The site on this plasmid stabilization system protein poses a mixed chemical problem. Its helices set greasy side chains among lysines, while a neighbouring strand offers charged groups and a polar backbone. A binder has to cover the hydrocarbon while compensating any polar group it takes from water.

Target sequence: MQKGMLFLIPYGVMAVNDFKERYTKDFLKDLKKIKSDFSLQERLKSKIQEILKNPYHYKSLRNVLKNRRRTHISSFVLIFEVIDSEGVVAFHVFKHHDEVY

Starting nanobody (VHH): QVQLQESGGGLVQAGGSLRLSCAASGRTDNLVSMGWFRQAPGKEREFVTAINLYFGSTNYADSVKGRFTISRDNAKNTAYLQMNSLKPEDTAVYYCAGNDNGLTSGEEDYQYWGQGTQVTVSS

Here is the predicted structure of the unmutated complex.
């Protein structure tokens, strides 16, 4: 068995396992601000799970070199980064759109 | 920093049950996940299970799926490990672990560790 090598899989089929999650310090600060909003937390949880299964479904931000992508939950923006070499999605921002733009 | 303290270890017959607890103290608002690793004599420490403290998502090693259940009580800053249908091969020192970055099975991603509690499963 070859260590550290992933076999290429046909189009539309990704790696064997879901991506791992990573929360940045900024994202943790954002989460603390919504501690009492259980409805928003449940929607965020569901969205994170969807992202970890298929992060490439979401569009990149303007500068593709940053490899960041975004989506929305109500008026909140969720920004994350796909670190393909580690099999990780890093979550960076969850803020009301007025605080992002 | 964060201190973790396990309790509930002991001797139990095969087929029995045991419940471990891990109480977190200190700067617990930085914890994202808590989990359990175990180390049998002469073997490397291995992942057992973990729970995301914000969302309640869980991850289990294949060897314990269906038998072990992790849960949390955020009001008490405590994680629990319910171990059912115990087997002699579950005998190990069980370590509580915590991190500040996310749900993961990688030992290297955990910064906070308890002292360990012995679980012995006899025939």
């Amino acid at each position: 068995m070859q260590k550290g090598m992933l076999f290429l899989i046909p189009y539309g089929v990704m790696a064997v396992n879901d991506f791992k999650e990573r929360y940045t310090k900024d994202f943790l600060k954002d989460l603390k601000k919504i501690k009492s909003d259980f409805s928003l937390q449940e929607r965020l949880k569901s969205k994170i799970q969807e992202i970890l299964k298929n992060p490439y479904h979401y569009k990149s931000l303007r500068n593709v070199l940053k490899n960041r992508r975004r989506t929305h939950i109500s008026s909140f923006v969720l920004i994350f980064e796909v670190i393909d070499s580690e099999g990780v999605v890093a979550f960076h921002v969850f803020k009301h759109h007025d605080e992002v733009y | 920093q964060v201190q973790l303290q396990e309790s509930g270890g002991g001797l139990v017959q095969a087929g029995g049950s045991l419940r471990l607890s891990c109480a977190a103290s200190g700067r617990t608002d930085n914890l994202v996940s808590m989990g359990w690793f175990r180390q049998a004599p002469g073997k490397e420490r291995e992942f057992v299970t973990a729970i995301n403290l914000y969302f309640g998502s869980t991850n289990y090693a294949d060897s314990v799926k269906g038998r072990f259940t992790i849960s949390r009580d955020n009001a008490k800053n405590t994680a629990y490990l319910q171990m059912n249908s115990l087997k002699p091969e579950d005998t190990a020192v069980y370590y509580c672990a915590g991190n500040d970055n996310g749900l993961t099975s990688g030992e290297e991603d955990y910064q906070y560790w308890g002292q360990g509690t012995q679980v012995t499963v006899s025939s």

Residues are numbered sequentially along each chain, not by an antibody scheme. All structures and binding effects here are computed, not measured.

At the start, the binder's CDR1 loop meets target Tyr23, Leu28 and Lys32, CDR2 spans the helices and strand, and CDR3 hydrogen-bonds to the strand. Each variant is built on the incumbent, the best design so far.

## Variant 1: position 54

Phenylalanine goes in place of binder Tyr54, which rests against target Leu28 and Leu31. With this swap, the prediction is that the binder may well bind more avidly. The ring now lies against target Leu31 and Gln41, and shedding the hydroxyl probably suits this largely nonpolar patch. Phe54 is carried forward.

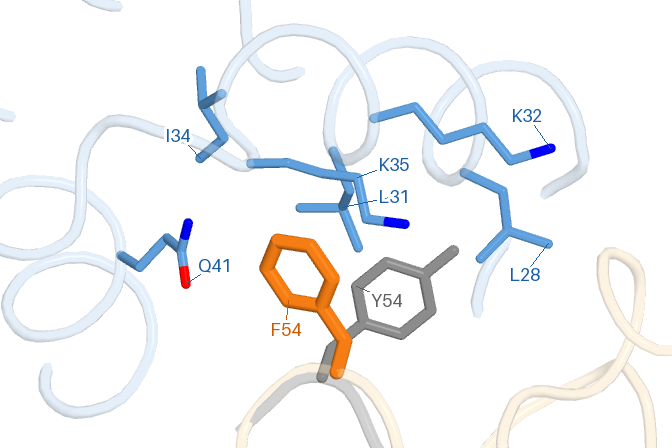
Phenylalanine (orange) in place of Tyr54 (gray), with target residues in blue, including Leu28, Leu31 and Gln41. Here and below, any dashes link polar atoms that lie close in one sampled model; the text counts only contacts that most of the models share.

## Variant 2: positions 29, 101 and 104

The binder takes phenylalanine in place of Asp29, aspartate in place of Asn101 and glutamine in place of Thr104. Asp29 and Thr104 graze target Lys32 and Lys20, respectively, while Asn101 pairs backbones with target Tyr23. For this variant, the predicted strength of binding shrinks sharply. No reliable pose emerges, and no single swap can be blamed.

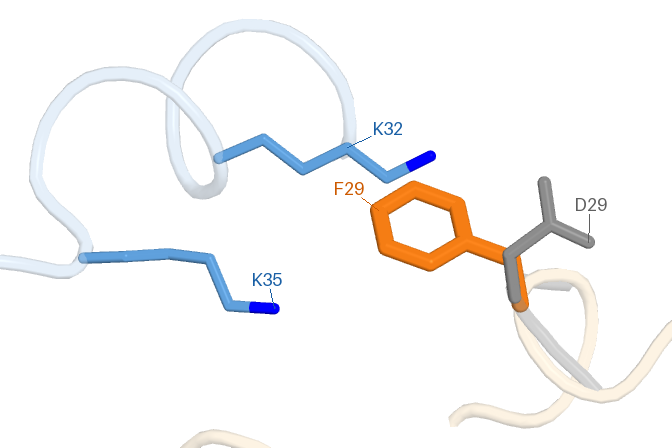
Phenylalanine in place of Asp29, laid onto the earlier pose, with target Lys32 and Lys35.

## Variant 3: position 101

Leucine goes in place of binder Asn101, the backbone partner of target Tyr23. Swap it in and the design ends up a weaker binder in the model. Leu101 leans on target Arg22 instead, binder Gly102 gains a backbone hydrogen bond with target Glu21, and binder Asn52 loses its bond to that glutamate. The rearranged bonding probably costs more than it returns.

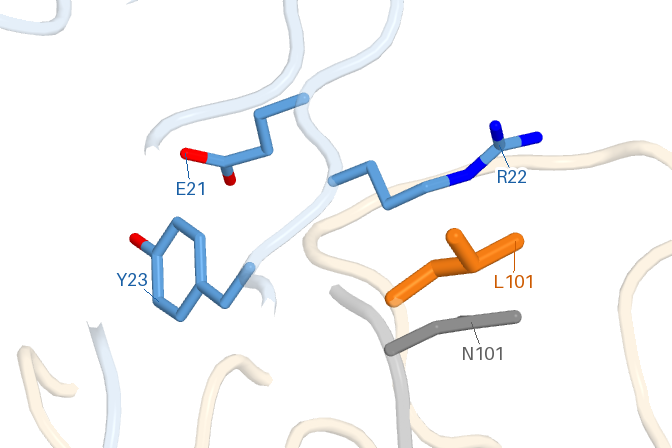
Leucine in place of Asn101, with target Glu21, Arg22 and Tyr23.

## Variant 4: position 102

Consider arginine in place of binder Gly102, which brushes target Glu21. Relative to the incumbent, computed affinity is greatly lowered. The binder's placement becomes uncertain; the loop may need glycine's small size or backbone freedom beside the strand.

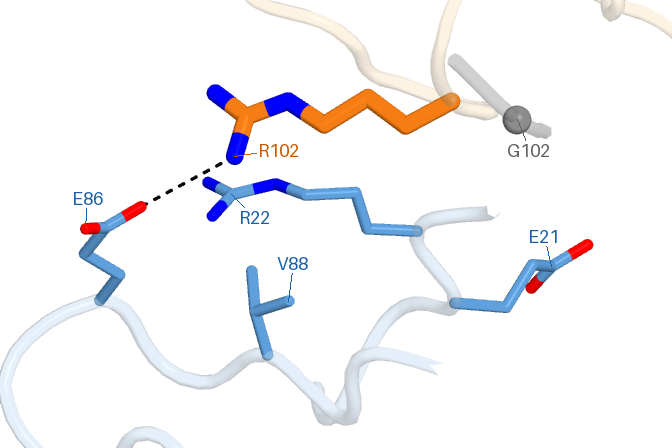
Arginine in place of Gly102, with target Glu21, Arg22, Glu86 and Val88.

## Variant 5: position 57

Glycine goes in place of binder Ser57, which lightly contacts target Lys45 and Gln49. Once it is in the sequence, affinity is expected to be much lower. Gly57 keeps no lasting contact with the target. Such faint contacts hardly explain the loss, though glycine may loosen CDR2.

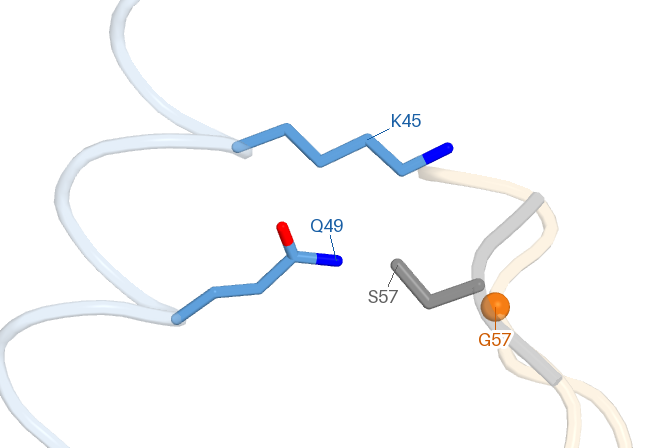
Glycine in place of Ser57, with target Lys45 and Gln49.

## Variant 6: positions 57, 100 and 101

The binder takes arginine in place of Ser57, glutamate in place of Asp100 and leucine in place of Asn101. Ser57 skims target Lys45 and Gln49, Asp100 forms a salt bridge with target Lys25, and Asn101 bonds to target Tyr23. Swapped into the incumbent, the trio severely impairs predicted binding.

Arg57 pairs with target Glu21 and Leu101 keeps the backbone bond, but Glu100 gives up the Lys25 bridge and only grazes Tyr23. That loss may matter, although the effects cannot be separated.

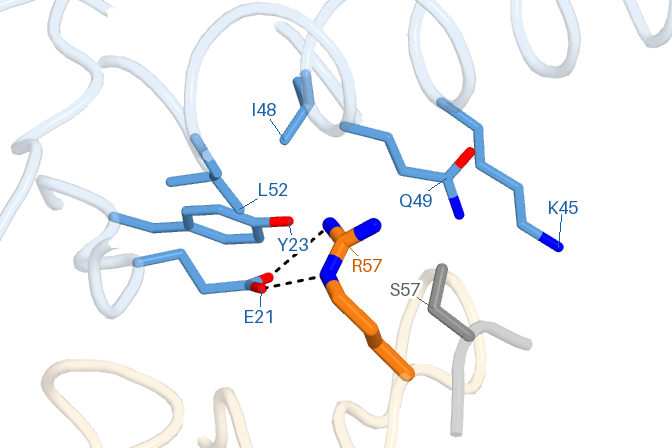
Arginine in place of Ser57, with target residues including Glu21, Lys45 and Gln49.

## Variant 7: position 57

Tryptophan goes in place of binder Ser57, at the fringe of target Lys45 and Gln49. With it, the modelled binder may well bind far less avidly. The indole presses against target Glu21, Lys45, Ile48 and Gln49, so added contact is no guarantee of gain. It may shield polar groups from water without satisfying them.

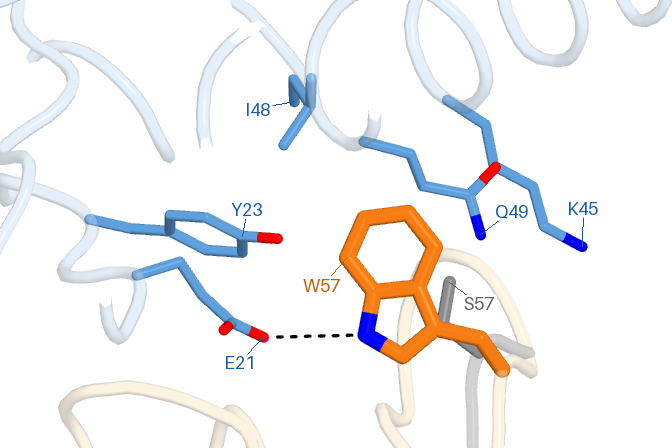
Tryptophan in place of Ser57, with target Glu21, Tyr23, Lys45, Ile48 and Gln49.

## Variant 8: position 52

Aspartate goes in place of binder Asn52, which hydrogen-bonds to target Glu21 and Tyr23. For this variant, computed binding strength falls steeply. The model settles on no dependable arrangement. Aspartate has nearly the same shape, but it lacks the amide's hydrogen-bond donor and probably repels Glu21.

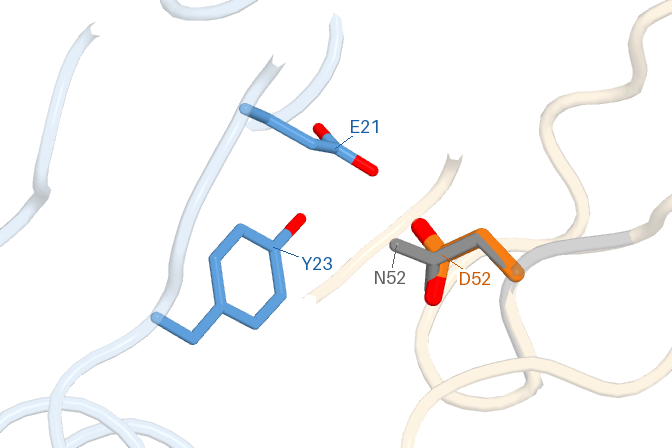
Aspartate in place of Asn52, laid onto the earlier pose, with target Glu21 and Tyr23.

## Variant 9: position 55

Tyrosine goes in place of binder Phe55, which nestles among target Tyr23, Leu31, Leu44, Lys45 and Ile48 and makes a backbone hydrogen bond to Lys45. Swap it in and the predicted result is a far weaker binder. The pose is unresolved. This greasy pocket plausibly offers neither room nor a partner for a hydroxyl.

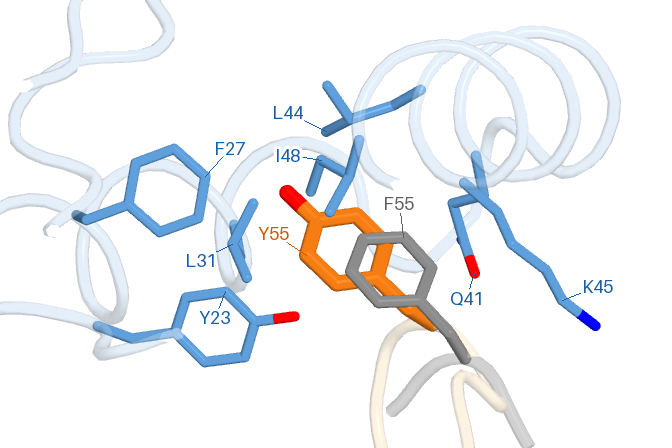
Tyrosine in place of Phe55, with target residues including Tyr23, Leu31, Leu44 and Ile48.

## Variant 10: position 102

Consider aspartate in place of binder Gly102, just within reach of target Glu21. Relative to the incumbent, predicted affinity is lowered.

The pose shifts, and Asp102 lies against target Tyr23. Binder Leu31 gains a backbone hydrogen bond to target Lys35, and binder Asn74 meets target Phe38. However, binder Val32 leaves Tyr23, and binder Asn52 loses its bonds to Glu21 and Tyr23. Since both charges fare poorly here, losing glycine itself is the likely problem.

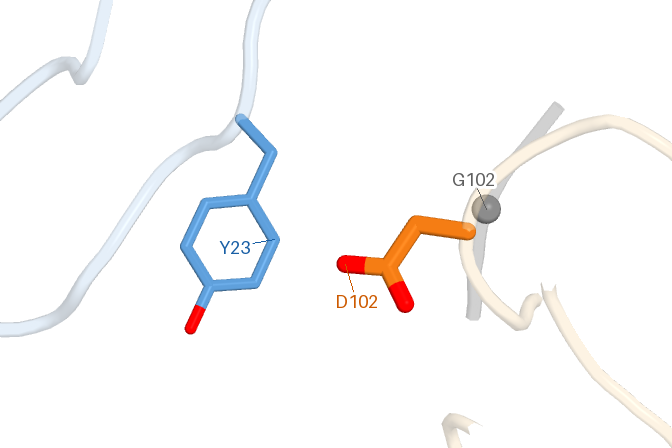
Aspartate in place of Gly102, with target Tyr23 and the old binder laid onto the new pose.

## Variant 11: position 106

Glutamate goes in place of binder Gly106, which has no consistent target contact. Once it is in the sequence, affinity is expected to be higher. Glu106 only just reaches target Lys20, but opposite charges attract without close packing, which may explain the gain. Glu106 joins Phe54 in the incumbent.

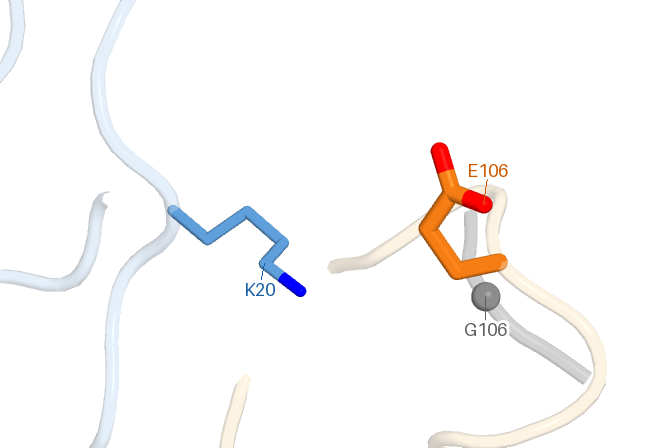
Glutamate in place of Gly106, with target Lys20.

## Variant 12: position 52

Lysine goes in place of binder Asn52, the hydrogen-bond partner of target Glu21 and Tyr23. Swapped into the incumbent, it badly impairs computed binding. No trustworthy complex results. Although lysine complements Glu21 in charge, it fares poorly as aspartate does, suggesting a need for the short, neutral amide.

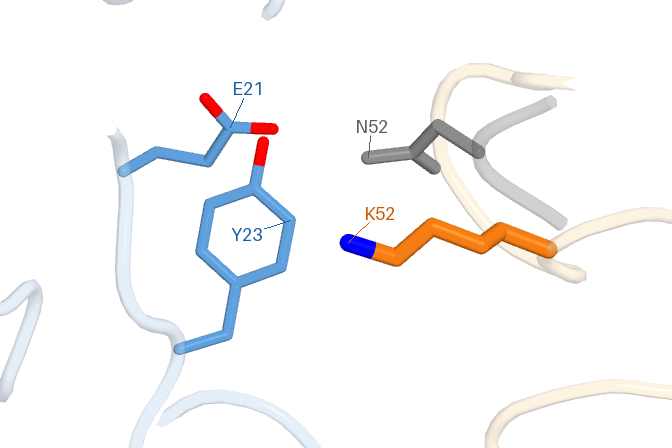
Lysine in place of Asn52, with target Glu21 and Tyr23.

## Variant 13: positions 29, 57 and 101

The binder takes alanine in place of Asp29, threonine in place of Ser57 and arginine in place of Asn101. In the incumbent, Asp29 has a backbone hydrogen bond to target Lys32, Ser57 skims target Lys45 and Gln49, and Asn101 rests on target Arg22 while pairing backbones with Tyr23. With these swaps, the modelled binder may well bind more avidly.

Ala29 merely grazes Lys32, and Thr57 keeps serine's light contacts. Arg101 retains the backbone bond despite bringing its positive charge near Arg22. Elsewhere, binder Glu106 closes on target Lys20 to form a salt bridge, a possible source of the gain. No swap can be credited alone, and all three are carried forward.

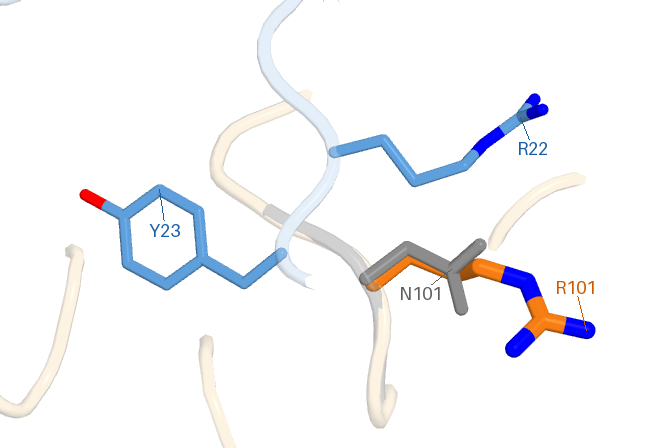
Arginine in place of Asn101, with target Arg22 and Tyr23.

## Variant 14: position 104

Valine goes in place of binder Thr104, which brushes target Lys20. For this variant, the predicted strength of binding shrinks greatly. Val104 settles against Lys20 and binder Thr57 against target Lys45, but binder Glu106 and Asp109 both lose their salt bridges to Lys20. Trading a hydroxyl for a methyl apparently disrupts the lysine's polar surroundings.

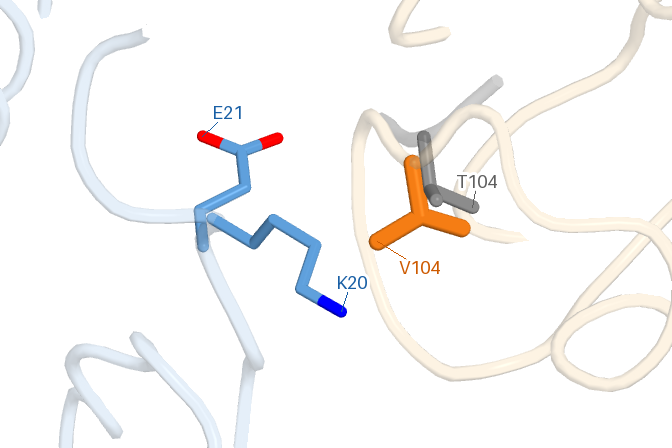
Valine in place of Thr104, with target Lys20 and Glu21.

## Variant 15: position 109

Tryptophan goes in place of binder Asp109, which forms a salt bridge with target Lys20. Swap it in and the design is computed to end up a weaker binder. The ring spreads over target Glu21, Arg22 and Val88, which seemingly does not repay the lost charge pair.

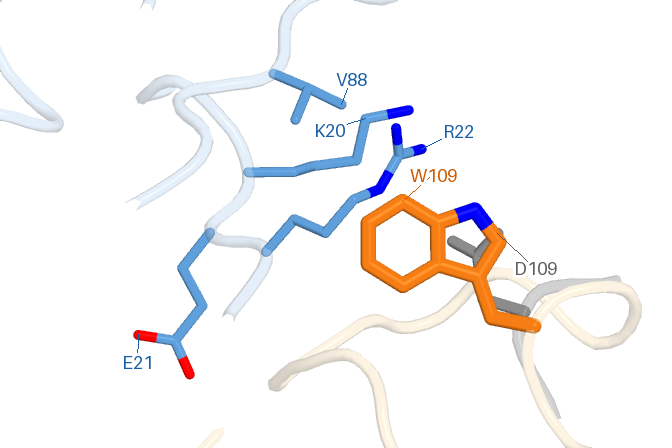
Tryptophan in place of Asp109, with target Lys20, Glu21, Arg22 and Val88.

## Variant 16: position 55

Consider glutamate in place of binder Phe55, now surrounded by target Tyr23, Leu31, Gln41, Leu44, Lys45 and Ile48. Relative to the incumbent, expected affinity is drastically lowered. The binder cannot be placed with assurance. Burying a carboxylate here is probably too costly, even with Lys45 nearby.

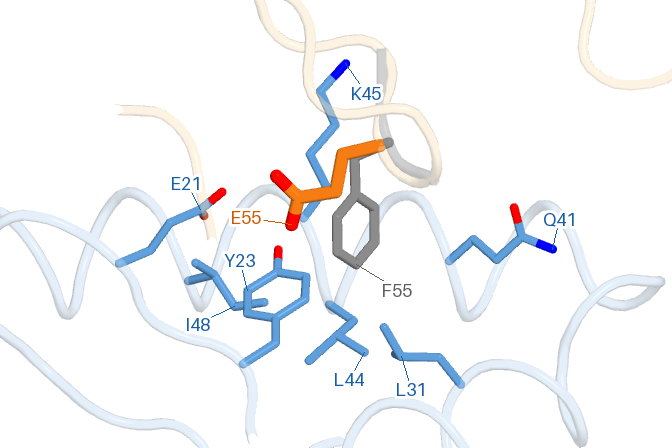
Glutamate in place of Phe55, laid onto the earlier pose, with target residues including Tyr23, Leu44, Lys45 and Ile48.

## Variant 17: position 109

Serine goes in place of binder Asp109, a charge partner of target Lys20. Once it is in the sequence, predicted affinity is lower. Ser109 makes no sustained contact with the target. Small and large neutral replacements both lose ground, pointing to the salt bridge as the useful feature.

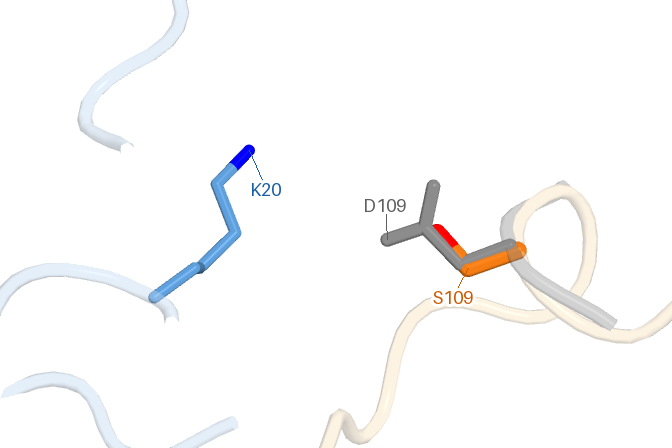
Serine in place of Asp109, with target Lys20.

## Variant 18: position 55

Valine goes in place of binder Phe55, which sits between target Tyr23 and helical residues including Leu31, Leu44 and Ile48. Swapped into the incumbent, it strongly impairs modelled binding. The binding geometry is left in doubt. Valine is greasy but probably too short to fill the pocket.

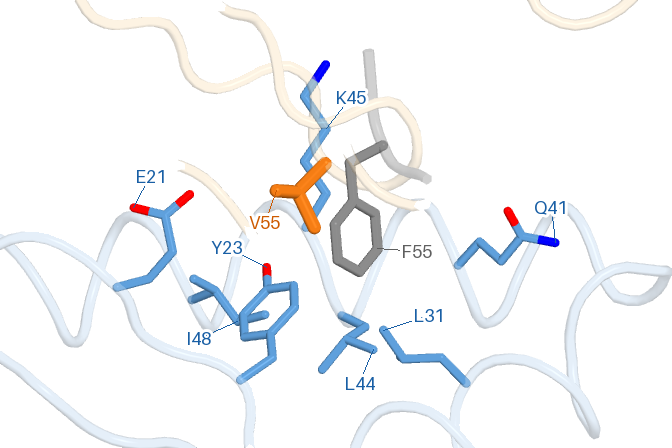
Valine in place of Phe55, with target residues including Tyr23, Leu31, Leu44 and Ile48.

## What the predictions favor

The best design is variant 13, predicted to bind far better than the starting nanobody. It carries Ala29, Phe54, Thr57, Arg101 and Glu106.

Final sequence: QVQLQESGGGLVQAGGSLRLSCAASGRTANLVSMGWFRQAPGKEREFVTAINLFFGTTNYADSVKGRFTISRDNAKNTAYLQMNSLKPEDTAVYYCAGNDRGLTSEEEDYQYWGQGTQVTVSS

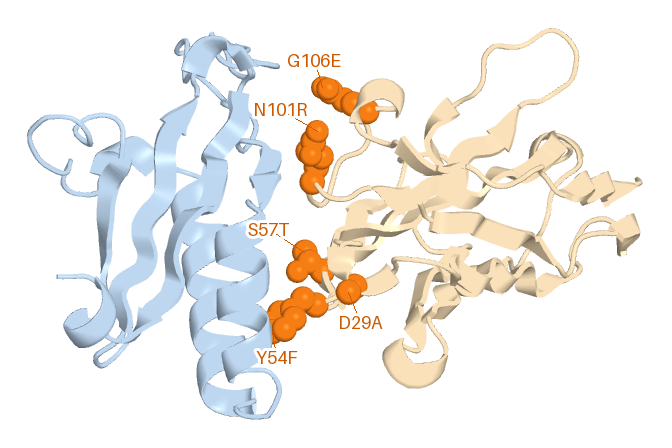
The final complex, with the target pale blue, the binder pale orange and side chains that differ from the start as orange spheres.

Against the helices, the predictions favor phenylalanine at binder positions 54 and 55, with binder Val32 covering target Tyr23 and Leu28. Position 55 tolerates none of the alternatives tried, whether hydroxylated, charged or smaller.

Along the strand, they favor the neutral amide of binder Asn52 and backbone hydrogen bonds from binder positions 101 and 103 to target Tyr23 and Glu21, with glycine between them. Arginine is accommodated at 101, at least alongside its companion swaps, whereas leucine alone loses ground. Around target Lys20, they favor acids at binder positions 106 and 109 and polar threonine at 104.

Binder position 57 appears to suit a small hydroxyl-bearing residue, with glycine and tryptophan both disfavored. More broadly, the predictions argue against gaining nonpolar contact at the expense of established hydrogen bonds and salt bridges.